Changes to a minibinder against a DUF1871 family protein

The target is a bacterial DUF1871 family protein.

Target sequence: MHDRRTHAKRITDEIRQVLIEQWDPIGVMDDPEWPRDEYDSYIGELYRYLARGESAEFIARHLCHLEESMMGLGRLPESVRLPVARALKAIDVSPRE

Starting minibinder sequence: SEAQREFYRALLKAADDEEGRKAAREAQEEAVRVVRNGTEEDIERFLASVRDVLSPEQVEFMRLIVAELRRQRQ

Backbone model:
């Protein structure tokens, strides 16, 4: 139980770090006092997609969808977000003992 | 667009606290839905309603956001 919670927390923290360092589509993270949990509402779906083995292309399309549909930022080509999606895909989500 | 990002960032930065930021995020999401799916009457009703939860400064940014979303719709 504690190993599973620690494992999920690590993955959640790694996703959060990618979102604030490499995604940040609103551009608020240049302020060091801005809450780092700004994008936390998106972590759960991303975690699920990573655990299911979704492709980088799928993840990039999802990020573009969030930007357009939740944030109102217009629709970018998925290629613009492929680097962010690849960074997310690099997170080790496998269960470990 | 750059204008959409700038206005949304300004809306968030105008909040005094986390409750204000939460209200701003919710208003932004609703603005996107109502401009995409609603009538002009729905949009005006939405803009009237945000005065109950947003500061006057935030309401002005919301008006700019809605105007830009309507422009991009075309």
């Amino acid at each position: 139980m504690h190993d599973r919670r620690t494992h999920a927390k690590r993955i959640t923290d790694e996703i959060r770090q990618v979102l604030i360092e490499q995604w940040d589509p609103i551009g608020v993270m240049d302020d060091p006092e801005w809450p780092r949990d700004e994008y936390d509402s998106y972590i759960g779906e991303l975690y699920r997609y990573l655990a299911r083995g979704e492709s980088a292309e799928f993840i990039a399309r999802h990020l573009c969808h969030l930007e357009e549909s939740m944030m109102g930022l217009g629709r970018l080509p998925e290629s613009v977000r492929l680097p962010v999606a690849r960074a997310l895909k690099a997170i080790d989500v496998s269960p470990r003992e | 667009s750059e204008a959409q990002r700038e206005f949304y960032r300004a809306l968030l930065k105008a909040a005094d606290d986390e409750e204000g930021r939460k209200a701003a995020r919710e208003a932004q999401e609703e603005a996107v839905r109502v401009v995409r799916n609603g009538t002009e009457e729905d949009i005006e009703r939405f803009l009237a309603s945000v005065r109950d939860v947003l500061s006057p400064e935030q309401v002005e940014f919301m008006r700019l956001i809605v105007a830009e979303l309507r422009r991009q719709r075309q």

Every structure and binding outcome here comes from prediction, and none is measured.

Step 1. Gln28→Leu/Val32→Trp alters helix 2 of the starting design, our first parent. Gln28 rests on target Met71 and hydrogen-bonds to its backbone, while Val32 lies against target Ser69. Predicted binding verdict: much worse, so the parent stays. The variant has no reliable placement on the target. A lost hydrogen bond or the bulky indole could be responsible.

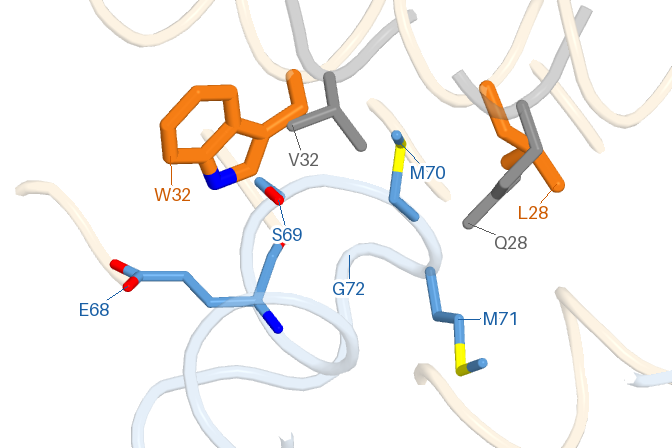
Val32→Trp and Gln28→Leu beside target Ser69 and Met71, with old side chains gray, new ones orange and target residues blue. Dashes in these pictures mark polar contacts in a single prediction; a bond that most other predictions lack is treated as absent in the text.

Step 2. Ser1→Glu/Gln28→Lys replaces the binder's first residue, which shares a backbone hydrogen bond with target Leu73, and the glutamine on target Met71. If we introduce both, we expect far looser binding, and the parent is kept. No dependable complex emerges. Lysine may be a poor substitute for the neutral amide, but the two effects cannot be separated.

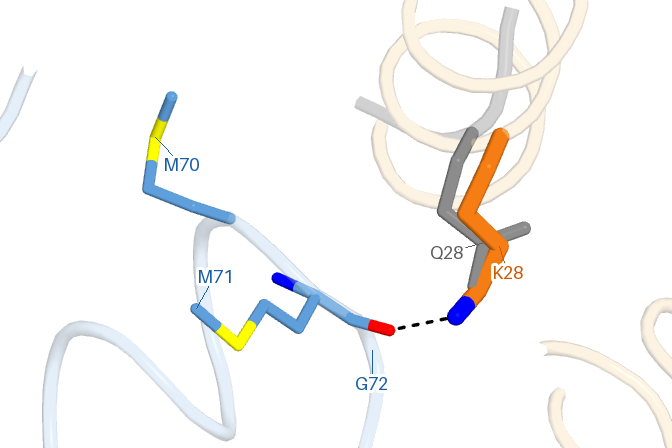
Gln28→Lys beside target Met70, Met71 and Gly72.

Step 3. Arg9→Ile/Arg25→Glu replaces two binder arginines. Arg9, in helix 1, contacts target Ile26 and Val28 and hydrogen-bonds to the Ile26 backbone. Arg25, in helix 2, forms a salt bridge with target Glu38. This variant's predicted engagement fades sharply, and it is dropped. Its placement is uncertain. Glutamate may repel Glu38, and isoleucine has no side-chain hydrogen-bond donor, so either could contribute.

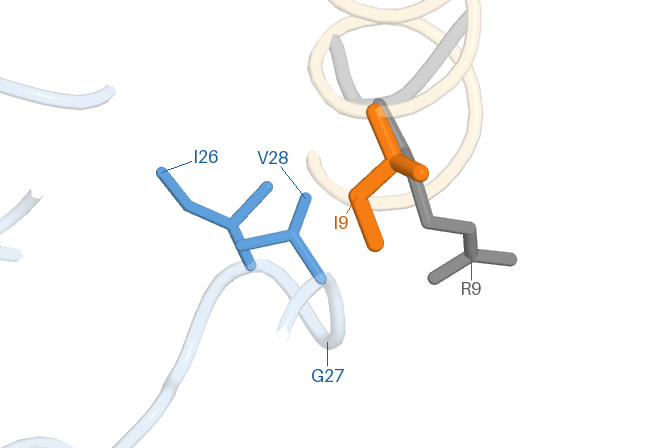
Arg9→Ile laid onto the parent's pose, near target Ile26, Gly27 and Val28.

Step 4. Leu12→Phe/Val32→Ile enlarges two hydrophobic binder residues: Leu12, in helix 1 against target Ile26 and Trp34, and Val32, against target Ser69. Note on this pair: it greatly weakens predicted affinity and is not kept. The model finds no convincing arrangement. At least one site may have little spare room.

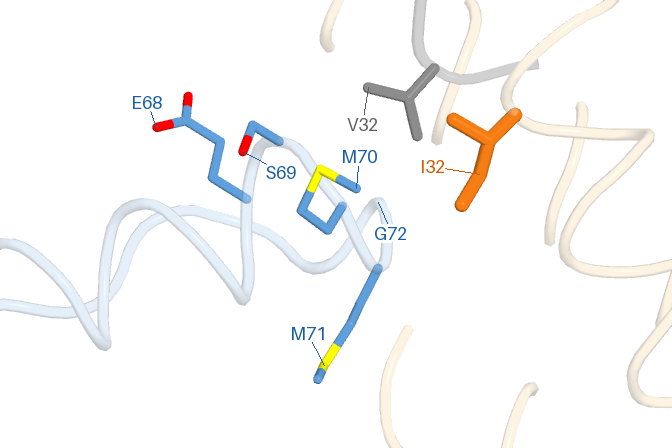
Val32→Ile beside target residues Glu68 through Gly72.

Step 5. Val32→Ser alone changes the binder's contact with target Ser69. Per the model, binding moves steeply downward from the parent, so valine stays. The binder no longer docks reliably. Serine is smaller and polar, which suggests that valine's nonpolar surface supplies useful packing.

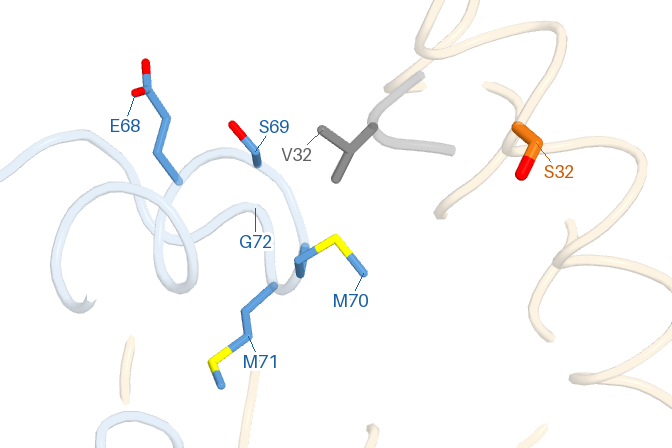
Val32→Ser laid onto the parent's pose, near target residues Glu68 through Gly72.

Step 6. Leu12→Gln puts an amide where the binder meets target Ile26 and Trp34. Think of it as a large downgrade to predicted binding; the parent stands. No clear binding mode remains. Burying a polar group against these hydrophobic side chains probably costs hydration without enough in return.

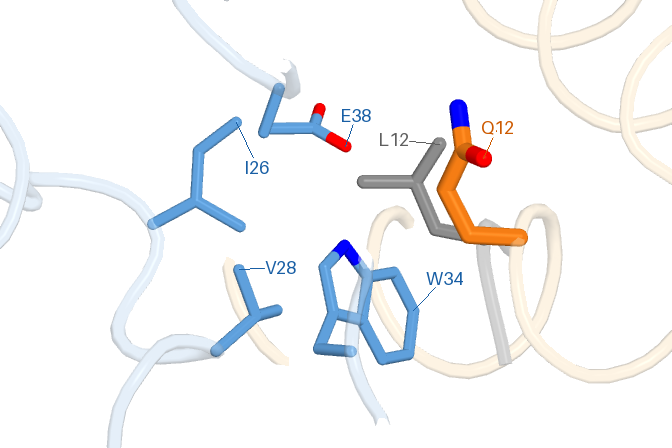
Leu12→Gln near target Ile26, Val28, Trp34 and Glu38.

Step 7. Ser1→Asn changes the binder's terminal loop residue, whose backbone bonds to that of target Leu73. Predicted binding verdict: about steady, and the parent is retained. Asn1 only grazes Leu73, so the terminal hydrogen bond seems to matter little. This points suspicion at Gln28→Lys in step 2, although glutamate at position 1 could behave differently from asparagine.

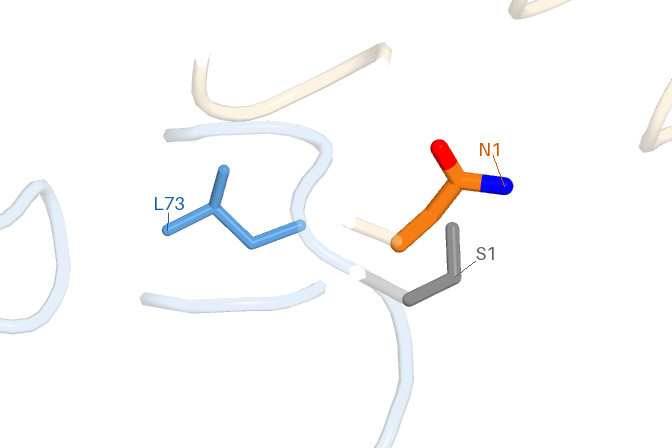
Ser1→Asn beside target Leu73.

Step 8. Gln28→Leu, now alone, removes the binder amide that bonds to the backbone of target Met71. If we introduce it, the model shows much looser binding, so glutamine stays. Leu28 merely brushes target Met70 and Met71. Elsewhere, binder Arg25 gains packing against target Glu38, while binder Arg5 leaves target Ile26. Despite the neighboring methionines, this site appears to need a hydrogen-bond partner more than added hydrophobicity.

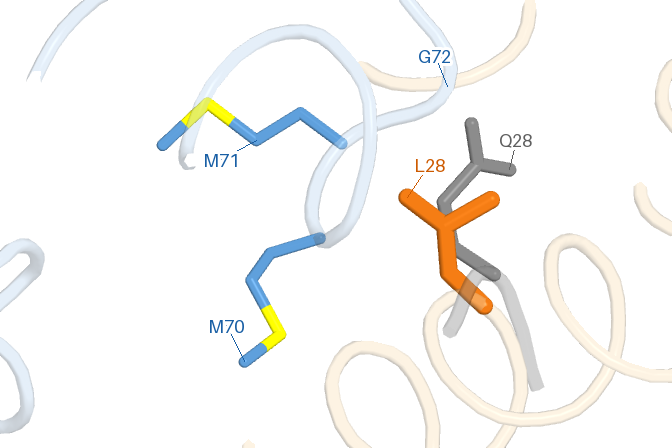
Gln28→Leu beside target Met70, Met71 and Gly72.

Step 9. Gln4→Trp replaces a binder residue in helix 1 that lies against target Gly72 and Leu73 and hydrogen-bonds to the Gly72 backbone. The variant's modelled engagement falls off greatly, and it is set aside. No trustworthy pose is found. The indole may be too large to sit so close to the target's loop.

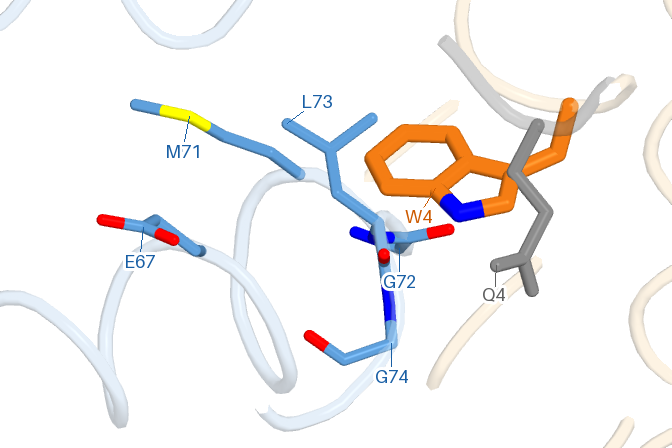
Gln4→Trp laid onto the parent's pose, near target Gly72, Leu73 and Gly74.

Step 10. Gln28→Leu/Glu40→Pro changes the partner of target Met71 along with a residue in binder helix 3 that has no lasting target contact. Note on this combination: predicted affinity is far weaker, and the parent remains. Leu28 packs against Met71 without the hydrogen bond, Pro40 stays off the interface, and binder Arg36 loses its bond to target Ser69. Together with step 8, this suggests that packing cannot replace the amide.

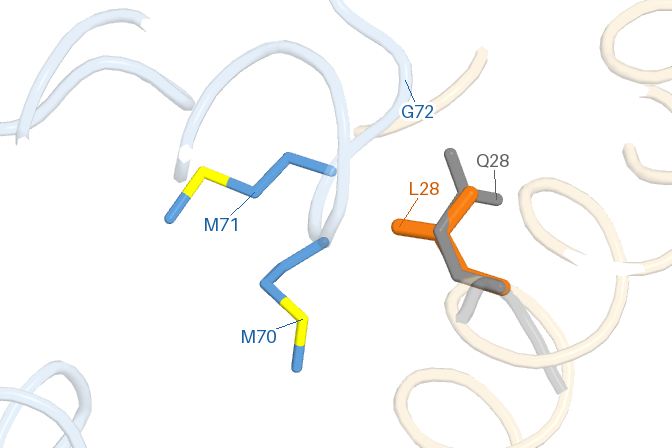
Gln28→Leu with target Met70, Met71 and Gly72.

Step 11. Tyr8→Glu replaces the ring in binder helix 1 that touches both target Ile26 and Met71. Per the model, binding drops far below the parent's, so tyrosine stays. The variant cannot be placed with confidence. Tyrosine probably bridges two hydrophobic parts of the target, a role that a shorter, charged side chain would fill poorly.

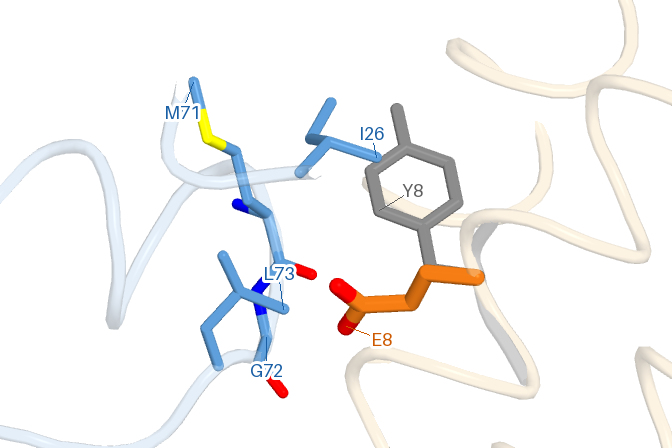
Tyr8→Glu laid onto the parent's pose, near target Ile26 and Met71.

Step 12. Leu12→Lys/Glu18→His changes the leucine on target Ile26 and Trp34, plus a glutamate in binder helix 2 with no persistent target contact. Think of the pair as a major downgrade to computed binding; neither change is kept. The complex is poorly defined. A charge in the hydrophobic patch is the likelier cause, given step 6, though it is not isolated here.

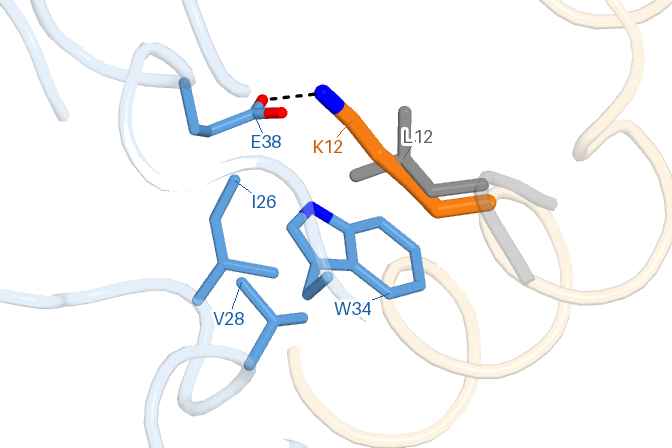
Leu12→Lys near target Ile26, Val28 and Trp34.

Step 13. Glu18→Asp/Gln72→Glu alters binder helices 2 and 4, where neither old residue touches the target consistently. Predicted binding verdict: improved, and this variant becomes the parent. Asp18 just reaches target Pro35, and binder Glu72 skims target Gly72. Binder Arg36 gains packing on target Glu68 and a hydrogen bond to its backbone, while binder Gln4 loses its bond to Gly72. These mixed shifts do not clearly explain the gain, and neither change can be credited alone.

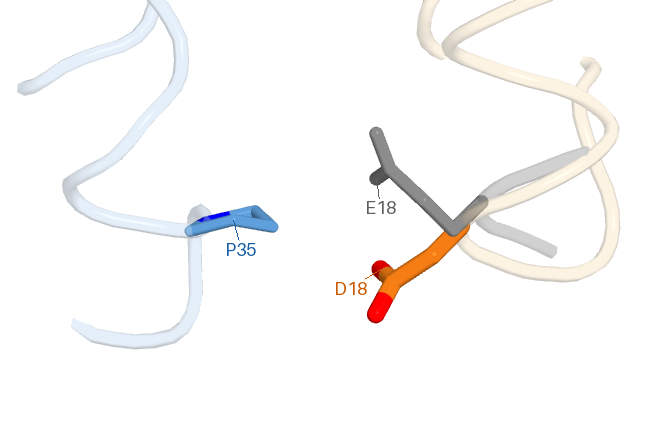
Glu18→Asp beside target Pro35.

Step 14. Arg36→Gln replaces a residue in binder helix 2 that hydrogen-bonds to target Ser69 and meets target Glu68 through a salt bridge, packing and a backbone hydrogen bond. If we introduce it, predicted binding holds roughly steady, and the parent keeps arginine. Gln36 makes no lasting target contact. Arginine's interactions may therefore add little net benefit, perhaps because water competes for the same groups.

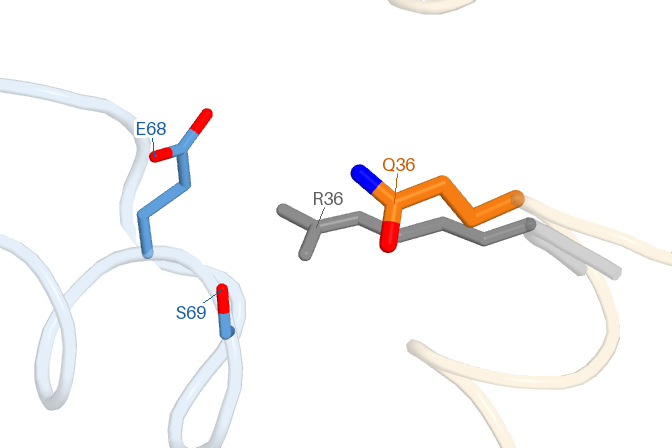
Arg36→Gln beside target Glu68 and Ser69.

Step 15. Val32→Tyr puts an aromatic ring where the binder rests on target Ser69. The variant's predicted engagement weakens greatly, so valine is retained. Tyr32 hydrogen-bonds to target Glu68 and lies against it and Gly72. Binder Arg5 leaves target Ile26 for Leu73 and a salt bridge with Glu67, coming close to the like-charged target Arg81. Binder Tyr8 loses target Met71, and binder Ser1 loses its bond to Leu73. The ring seems to gain local contacts by shifting the wider interface.

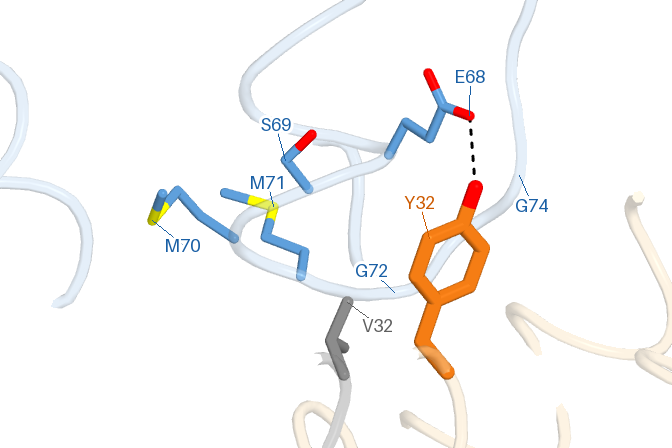
Val32→Tyr near target Glu68, Ser69 and Gly72.

Step 16. Arg9→Lys changes a binder residue that, in the current parent, contacts target Val28 and hydrogen-bonds to the backbones of Ile26 and Gly27. Note on this change: it improves predicted affinity and is carried forward. Lys9 keeps the Gly27 bond and lies along Ile26 and Gly27. The slimmer side chain may fit this target loop better while preserving the positive charge.

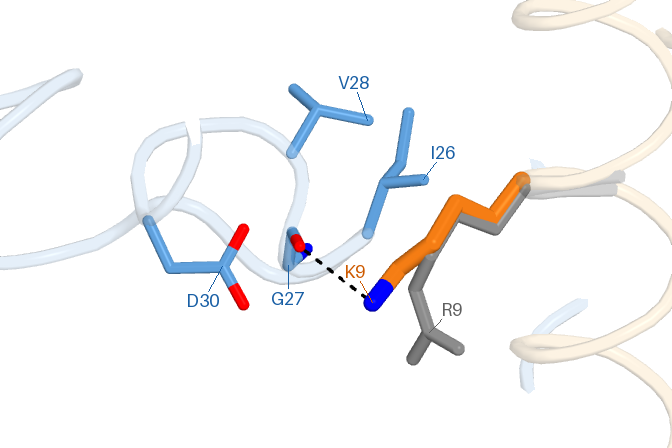
Arg9→Lys beside target Ile26, Gly27, Val28 and Asp30.

Step 17. Leu12→His swaps the binder leucine on target Ile26 and Trp34 for an imidazole side chain. Per the model, binding moves sharply downward, and the parent is unchanged. No reliable docking is found. Histidine is flat and polar, so this agrees with the inference that the patch prefers an aliphatic partner.

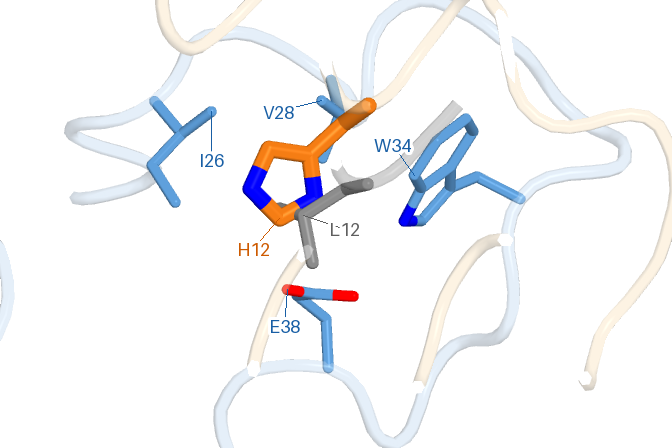
Leu12→His near target Ile26, Val28 and Trp34.

Step 18. Gln4→Val shortens a binder residue that now rests on target Gly72 and Leu73 without a hydrogen bond. Think of it as an upgrade to predicted binding, and it is kept. Val4 sits against Gly72, and binder Arg5 gains contact with Leu73. Set beside the tryptophan of step 9, this suggests that a compact side chain lets helix 1 settle against the target's loop.

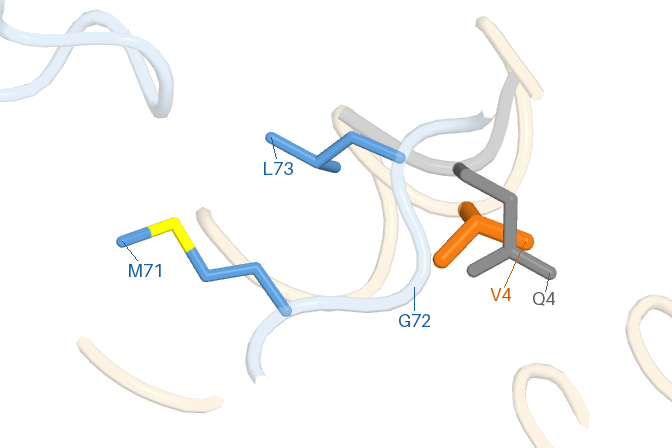
Gln4→Val beside target Met71, Gly72 and Leu73.

The best design overall carries Gln4→Val/Arg9→Lys/Glu18→Asp/Gln72→Glu. It is predicted to bind far better than the start, with a confidently modelled interface.

Final sequence: SEAVREFYKALLKAADDDEGRKAAREAQEEAVRVVRNGTEEDIERFLASVRDVLSPEQVEFMRLIVAELRRERQ

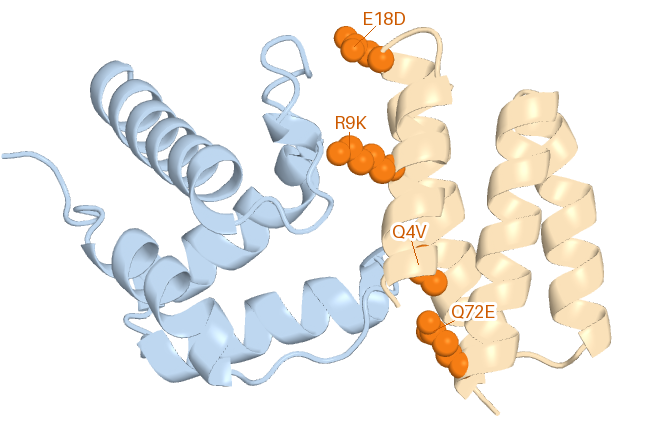
The whole final complex, with the target pale blue, the binder pale orange and side chains that differ from the start as orange spheres.

Against this target, the predictions favor a hydrophobic center on binder helix 1, with Tyr8 spanning target Ile26 and Met71, and Leu12 against target Ile26 and Trp34. Beside it, they favor a compact valine at position 4 on target Gly72, and lysine at position 9, which in the final model follows the target's Ile26 to Val28 stretch and forms a salt bridge with Asp30.

On binder helix 2, they favor the Gln28 amide bonded to the target Met71 backbone, and the small, nonpolar Val32 against target Ser69 and Gly72. Binder Arg25 pairs with target Glu38, though its contribution is not isolated. Binder positions 1 and 36 tolerate asparagine and glutamine respectively, and Asp18 and Glu72 are supported only as a pair.

The changes to avoid, by these predictions, are polar residues at binder position 12, glutamate at 8, leucine at 28, a bulky ring at 4 or 32, and serine at 32.